# Nanobody swaps against an ArsR family regulator from Azospirillum

An exposed phenylalanine at the end of a helix marks this site on the target, an ArsR family transcriptional regulator from Azospirillum. Around it lie aliphatic side chains, a glycine-rich turn and several charged residues. Every structure and every effect on binding described here is predicted by computation, not measured.

Target sequence: MSMSDQVRRVFDADRRLTCLRILCEGGGRASSSTLEKSLRLFSFGRVDRASTNADVRWLAAAGLVETEELRPDLLAVTISARGERVARGEEFIEGVSRPSRD

Starting nanobody (VHH): QVQLQESGGGLVQAGGSLRLSCAASGTISRFNIMGWYRQAPGKEREFVATITRSGSTNYADSVKGRFTISRDNAKNTVYLQMNSLKPEDTAVYYCAVLSFDEDNVDADDLYWGQGTQVTVSS

Predicted complex (target, then binder):
């Protein structure tokens, strides 16, 4: 495993945690468009809709969100109870960073 | 429609302080994230800080310990207290608001201010 692969995994894990935290702050539901814009605000500047949708689908496969396709390339995303626990640091899942204690 | 108005920019000597404000007017969801970005001449716009409705904050490494973001939810206003200012903090500072529409996840939701100039002289 290269050093660049390890760095990528950390960025992916931070980005996924950020998605979950954003969903919590948004009342538990947001579009992949809103998530994309939010990630750009948090300095994930190479994010586009395709990579955001890929993160959302990863989170869904992990049971942390549920999704509905509203139209091509646009997902409605709802955080699950487990996703909320992960966002709050009450549960750990490989592939998602742990939140800082605030 | 949401309109954002920054204020509080100006000229200050290195080591000094400024406090930026940004008031959001119009109809905005109670679920929103507010933040500050900055852009220096010849550079890309960069993240400075964000604050959620619940008060959780995030900062760029370059400003941690010197800048403090805060908000007044009743006034839909976000603030940036900038201490220990350095010449490299010179930039136009923009506020941003991301508003989550509970009733329509398709709605346009990202708003930017016009910017306020901060100049830090050595």
């Amino acid at each position: 495993m290269s050093m660049s692969d390890q760095v990528r995994r950390v960025f992916d894990a931070d980005r996924r945690l950020t998605c979950l935290r954003i969903l919590c702050e948004g009342g538990g539901r947001a579009s992949s468009s809103t998530l994309e814009k939010s990630l750009r605000l948090f300095s994930f500047g190479r994010v586009d809709r395709a990579s955001t949708n890929a993160d959302v689908r990863w989170l869904a496969a992990a049971g942390l969100v549920e999704t509905e396709e509203l139209r091509p390339d646009l997902l409605a995303v709802t955080i699950s109870a487990r996703g909320e626990r992960v966002a709050r640091g009450e549960e750990f899942i490989e592939g998602v960073s742990r939140p800082s204690r605030d | 429609q949401v309109q954002l108005q920054e204020s509080g920019g100006g000229l200050v000597q290195a080591g000094g302080s400024l406090r930026l404000s940004c008031a959001a007017s119009g109809t905005i969801s109670r679920f929103n994230i507010m933040g500050w970005y900055r852009q220096a001449p010849g550079k890309e716009r960069e993240f400075v800080a964000t604050i959620t409705r619940s008060g959780s904050t995030n900062y760029a490494d370059s400003v941690k310990g010197r800048f403090t973001i805060s908000r007044d939810n009743a006034k839909n206003t976000v603030y940036l207290q900038m201490n220990s200012l350095k010449p490299e903090d010179t930039a136009v500072y923009y506020c941003a608001v991301l508003s989550f529409d509970e009733d329509n996840v398709d709605a346009d939701d990202l708003y930017w201010g016009q910017g306020t100039q901060v100049t830090v002289s050595s």

Numbering runs sequentially along each chain and follows no antibody scheme. Target residues are labelled as such; all others belong to the nanobody.

## p.Phe31His and p.Asn58Tyr

Together, p.Phe31His and p.Asn58Tyr are predicted to strengthen binding over the starting design. In CDR1, Phe31 rests against target Gly26 and Gly27, whereas histidine keeps the first contact and hydrogen bonds to the backbone of target Glu25. In CDR2, Tyr58 stays against target Phe42 and adds a hydrogen bond to target Arg21. Either new bond may help, and both swaps are carried forward.

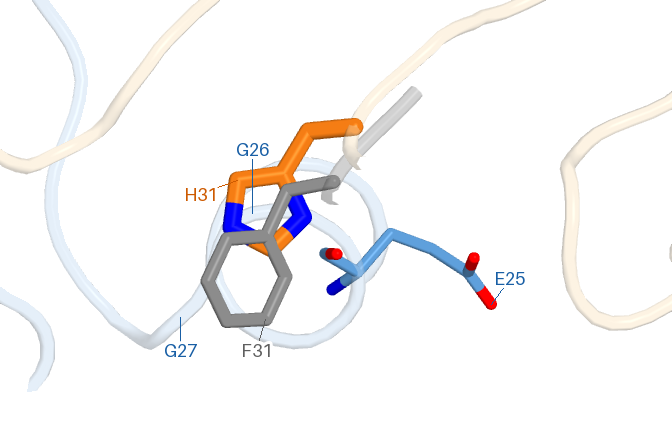
The p.Phe31His swap beside target Glu25, Gly26 and Gly27, with the old side chain gray, the new one orange and target residues blue. Dashes in these pictures mark polar contacts in a single prediction; the text goes by what most predictions agree on, which may be fewer bonds.

## p.Asp103Ile and p.Leu110Ile

The mutant with p.Asp103Ile and p.Leu110Ile, both in CDR3, ranks about level with the best design so far. Neither residue at 103 makes a lasting contact, and position 110 trades target Leu41 for target Lys37, apparently an even exchange. Neither swap is kept.

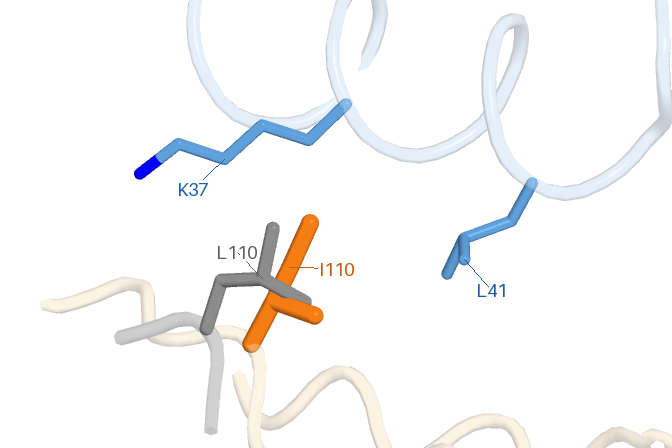
The p.Leu110Ile swap with target Lys37 and Leu41.

## p.Tyr58Lys

The CDR2 swap p.Tyr58Lys is expected to enhance affinity. Lysine gives up the hydrogen bond to target Arg21 but forms one to the backbone of target Phe42 while still lying against that residue. An exposed carbonyl at a helix end is plausibly a good partner for its positive amine. Lys58 joins the best design so far.

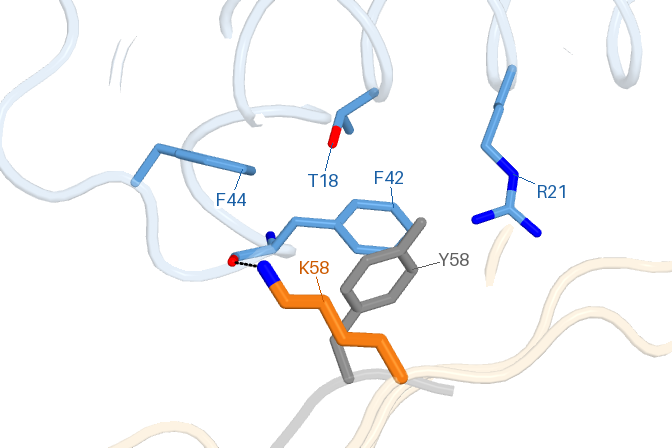
The p.Tyr58Lys swap near target Arg21, Phe42 and Phe44.

## p.Thr52Pro and p.Val105Thr

Combining p.Thr52Pro with p.Val105Thr is computed to be strongly unfavorable. In CDR2, proline still touches target Glu25 but cannot donate threonine's hydrogen bond. In CDR3, Val105 lies along target Arg29, Ala30 and Ser31, bonding to the last through its backbone, whereas Thr105 only grazes target Leu70. The backbone-directed bonds of His31 and Lys58 also disappear. Either a constrained CDR2 or a more polar CDR3 could be responsible, and both swaps are dropped.

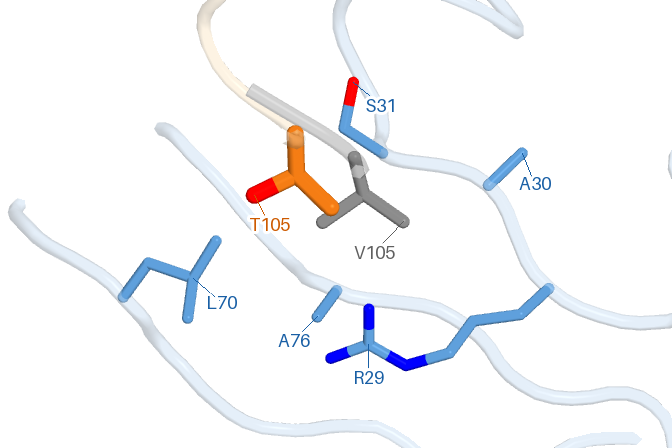
The p.Val105Thr swap with target Arg29, Ala30, Ser31 and Leu70.

## p.Leu98Pro

With p.Leu98Pro, the mutant ranks far lower. Leu98, near the start of CDR3, nestles against target Lys37, Ser38 and Leu41. The mutant cannot be placed reliably on the target, so its contacts are unknown. Proline probably removes that hydrophobic fit and may distort the base of the loop. Leucine stays.

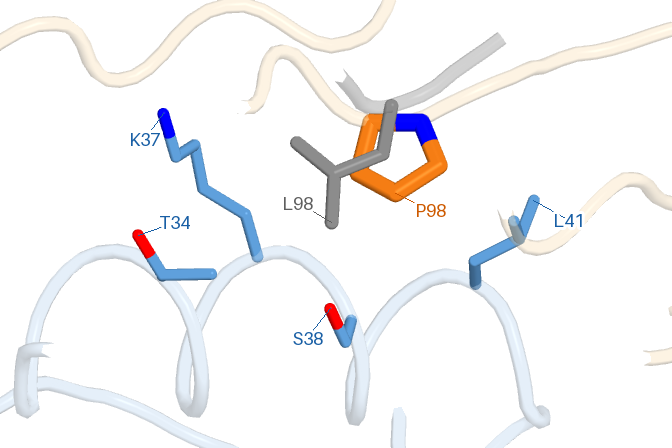
The p.Leu98Pro swap with target Thr34, Lys37, Ser38 and Leu41.

## p.Thr52Lys

In CDR2, p.Thr52Lys is predicted to weaken binding. Lysine remains against target Glu25 but loses the hydrogen bond to it and brings a positive charge close to target Arg21. Lys58 also loses its bond to target Phe42. Repulsion may outweigh any attraction to the glutamate, and the swap is rejected.

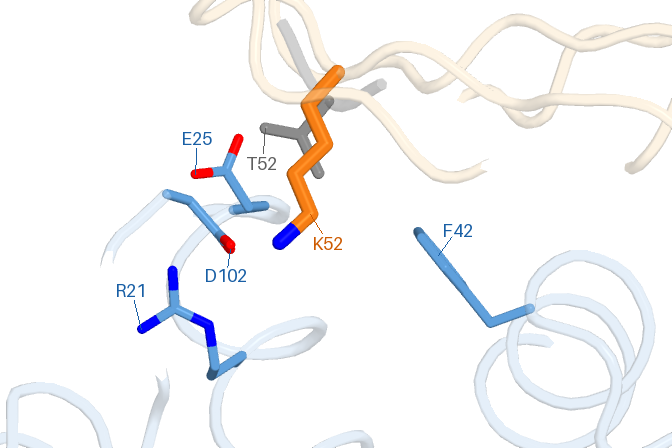
The p.Thr52Lys swap among target Arg21, Glu25 and Phe42.

## p.Ser54Thr and p.Val105Lys

The pair p.Ser54Thr and p.Val105Lys is expected to reduce affinity sharply. Ser54 in CDR2 bonds to target Glu25 through both backbone and side chain, while Val105 fits against target residues 29 to 31. No trustworthy binding arrangement emerges for the mutant. Threonine's extra methyl might crowd the glutamate, or lysine might be repelled by target Arg29. Neither swap is retained.

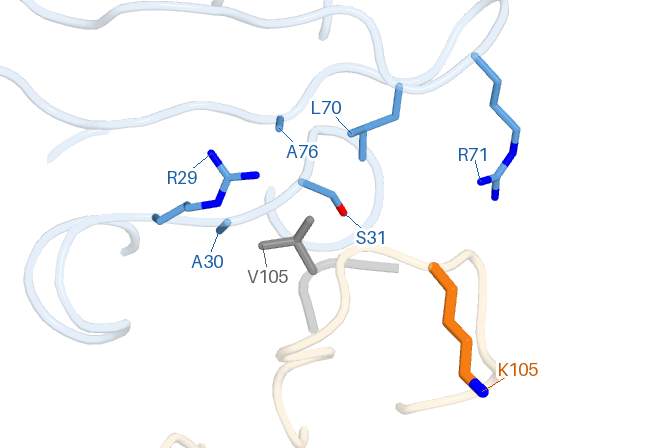
The p.Val105Lys swap, with the mutant overlaid on the earlier design's pose, near target Arg29, Ala30, Ser31 and Arg71.

## p.Thr52Ile and p.Arg53Gly

Predicted binding is essentially unchanged by p.Thr52Ile with p.Arg53Gly. Ile52 loses the hydrogen bond to target Glu25 but touches both it and target Phe42, and Gly53 gives up only a glancing contact with the glutamate. Added nonpolar contact may compensate for the missing bond. The best design so far stands.

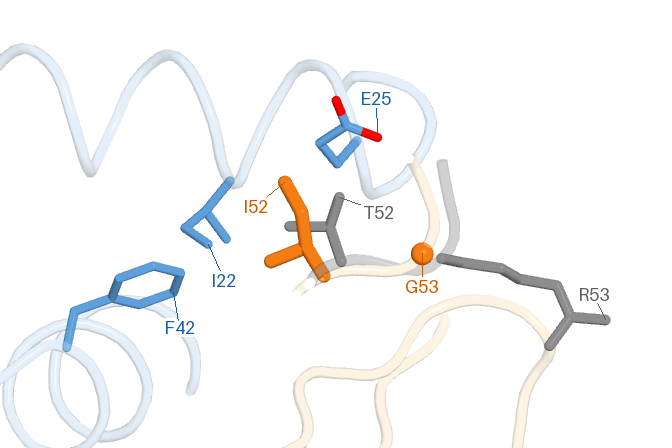
The p.Thr52Ile and p.Arg53Gly swaps beside target Ile22, Glu25 and Phe42.

## p.Ala96Leu and p.Asp108Thr

The CDR3 swaps p.Ala96Leu and p.Asp108Thr are computed to be unfavorable. Leu96 reaches target Leu41 more fully than alanine does. However, Asp108 hydrogen bonds to target Ser33 and Thr34 and forms a salt bridge with target Lys37, while Thr108 holds no persistent contact. Losing that network likely outweighs the extra packing, and the pair is discarded.

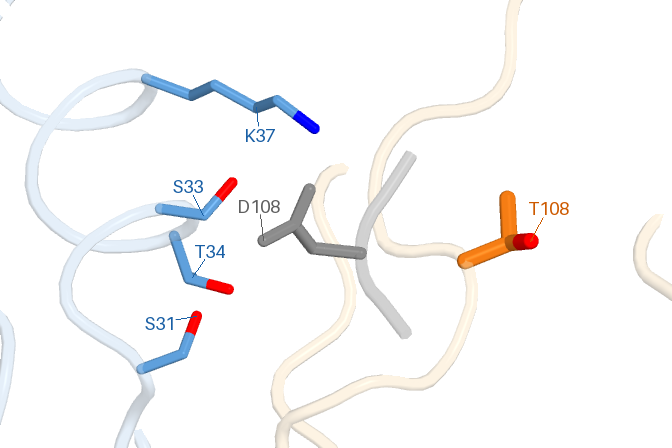
The p.Asp108Thr swap with target Ser33, Thr34 and Lys37.

## p.Asp103Ile and p.Asp106Tyr

The mutant carrying p.Asp103Ile and p.Asp106Tyr in CDR3 ranks higher. Position 106 exchanges a salt bridge with target Arg71 for packing against target Leu70 and Leu74, while Ile103 merely brushes target Arg29. Ile33 and Thr50 also gain contact with target Leu41. Covering two leucines with an aromatic ring may be worth more than an exposed ion pair, although Tyr106 is not tested alone. Both swaps are carried forward.

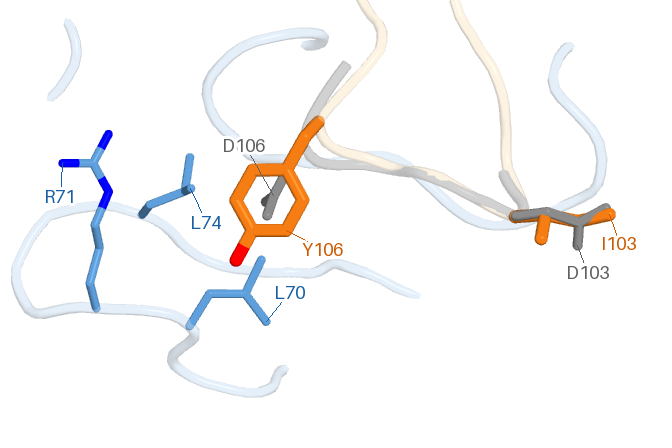
The p.Asp106Tyr and p.Asp103Ile swaps with target Leu70, Arg71 and Leu74.

## p.Leu110Ile

Alone, p.Leu110Ile is computed to be roughly neutral. The side chain again moves from target Leu41 to target Lys37, and Tyr106 loses touch with target Leu70. Position 110 seems to accept either aliphatic shape, and leucine remains.

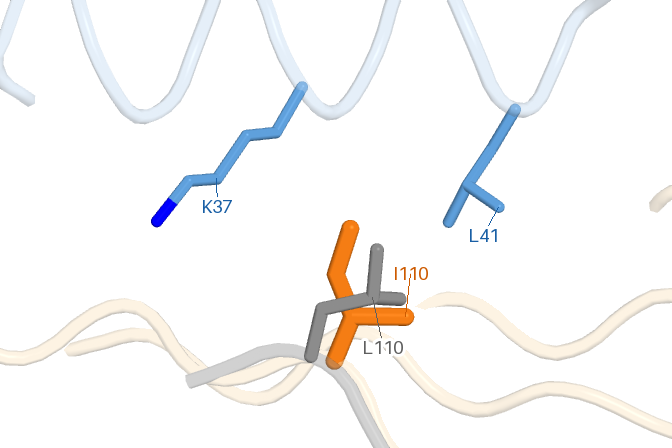
The p.Leu110Ile swap next to target Lys37 and Leu41.

## p.Lys58Tyr and p.Leu110Ile

Pairing p.Lys58Tyr with p.Leu110Ile is predicted to weaken binding. Tyr58 rests on target Arg21 and Phe42 but lacks lysine's backbone-directed bond and its contact with target Phe44. Ile110 shifts to target Lys37 as before. Since that swap is neutral alone, position 58 is the likelier cause. Neither is adopted.

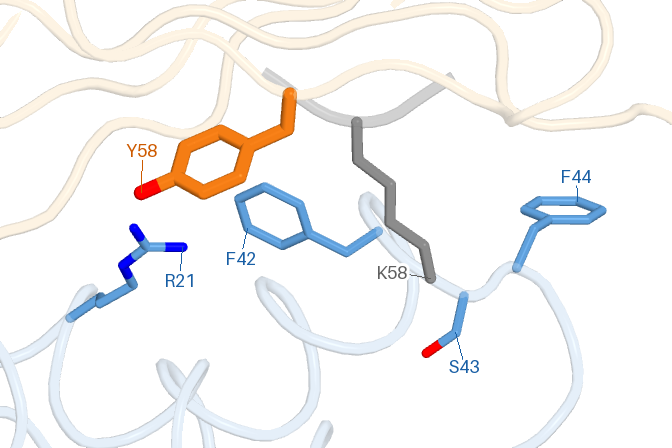
The p.Lys58Tyr swap with target Arg21, Phe42 and Phe44.

## p.Ser56Arg and p.Asp108Ser

Introducing p.Ser56Arg and p.Asp108Ser is expected to reduce affinity. In CDR2, serine's hydrogen bond to target Arg21 gives way to contact between two positive side chains. Ser108 still hydrogen bonds to target Thr34 and Lys37, but loses the salt bridge and the bond to target Ser33. Both swaps plausibly worsen the charge match, and both are set aside.

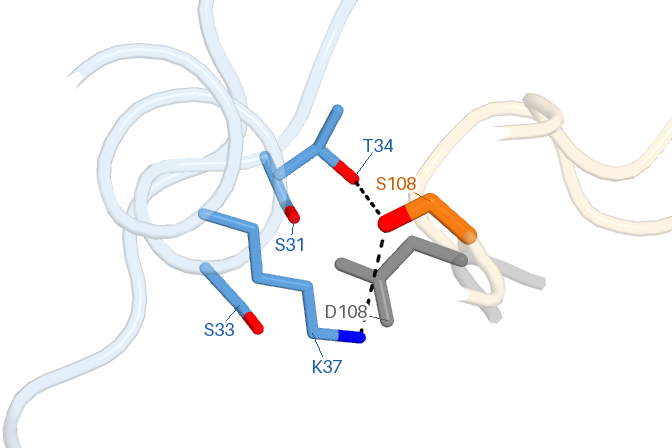
The p.Asp108Ser swap beside target Ser33, Thr34 and Lys37.

## p.Tyr106Asp and p.Asp108His

With p.Tyr106Asp and p.Asp108His, the mutant ranks much lower. Asp106 regains the salt bridge to target Arg71 and bonds to target Ser31, but leaves target Leu70 and Leu74. His108 retains only packing against target Thr34, with none of aspartate's polar bonds. Disrupting two CDR3 anchors at once may explain the size of the drop. Tyr106 and Asp108 stay.

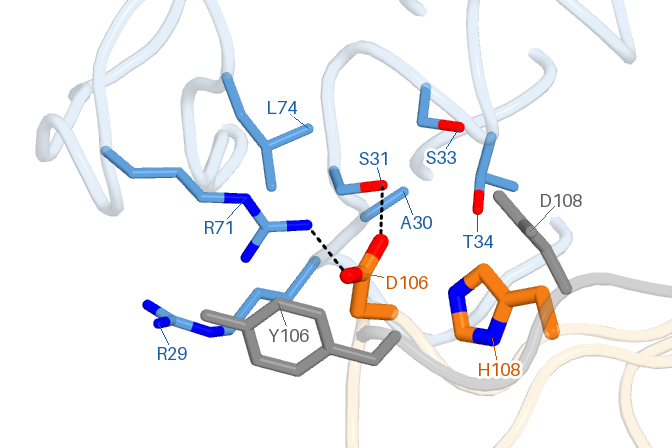
The p.Asp108His and p.Tyr106Asp swaps with target Ser31, Thr34, Arg71 and Leu74.

## p.Ser56Leu and p.Lys58Tyr

The CDR2 pair p.Ser56Leu and p.Lys58Tyr is computed to be unfavorable. Leu56 touches target Arg21 without serine's hydrogen bond. Tyr58 bonds to that arginine instead, but forfeits the bond to the backbone of target Phe42. Either loss could contribute, and the mutant is not kept.

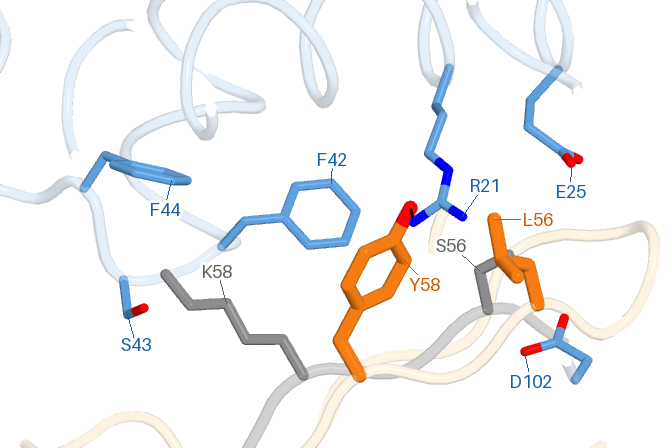
The p.Lys58Tyr and p.Ser56Leu swaps near target Arg21, Glu25, Phe42 and Phe44.

## p.Lys58Tyr

By itself, p.Lys58Tyr is predicted to weaken binding. Tyrosine bonds to target Arg21 rather than the backbone of target Phe42 and misses target Phe44, while Ile33 and Thr50 lose contact with target Leu41. This agrees with the earlier swap in the opposite direction and suggests that lysine better suits the helix end. Lys58 is retained.

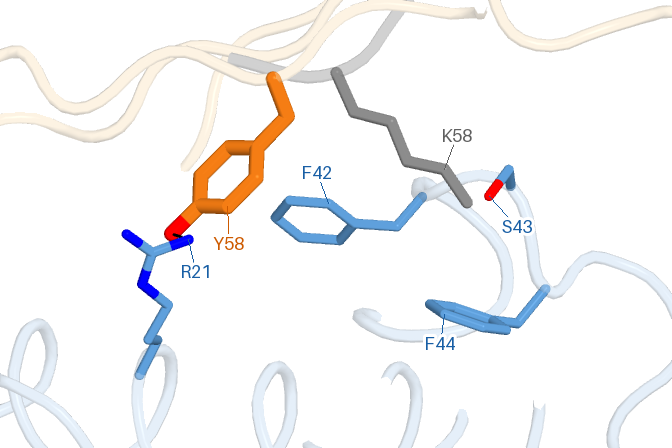
The p.Lys58Tyr swap beside target Arg21, Phe42, Ser43 and Phe44.

## The resulting design

The overall best carries p.Phe31His, p.Asn58Lys, p.Asp103Ile and p.Asp106Tyr. It ranks far higher than the starting design, and its interface is predicted with moderate confidence.

Final sequence: QVQLQESGGGLVQAGGSLRLSCAASGTISRHNIMGWYRQAPGKEREFVATITRSGSTKYADSVKGRFTISRDNAKNTVYLQMNSLKPEDTAVYYCAVLSFDEINVYADDLYWGQGTQVTVSS

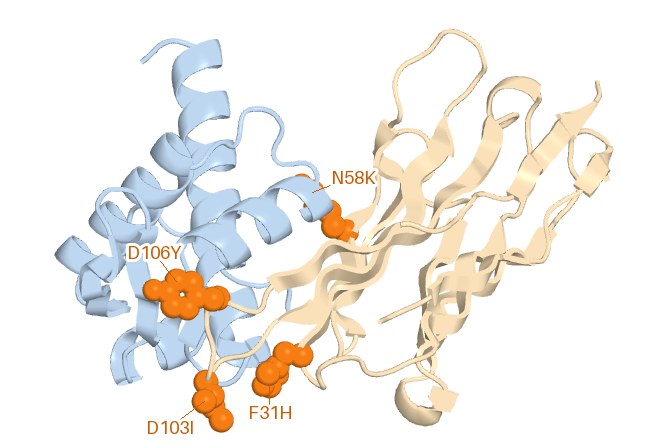
The whole final complex, with the target pale blue, the nanobody pale orange and side chains that differ from the start as orange spheres.

## What this target wants from a binder

Around target Phe42, the predictions favor lysine over tyrosine at 58, the best isolated preference here. Ile33, Tyr37, Phe47 and Thr50 also cover target Leu41 and Phe42, though none is varied. Target Glu25 and Arg21 are met by the hydrogen-bonding residues His31, Thr52, Ser54 and Ser56, with isoleucine tolerated at 52 alongside Gly53.

In CDR3, the predictions favor hydrophobic Leu98 against the target helix, Val105 beside target Ala30, and aromatic Tyr106 over target Leu70 and Leu74. They also favor a carboxylate at 108 to engage target Ser33, Thr34 and Lys37. Position 110 takes leucine or isoleucine.

They disfavor proline at 98 and lysine at 52. On evidence from paired swaps only, they also argue against proline at 52, arginine at 56, polar or charged side chains at 105, and replacing Asp108.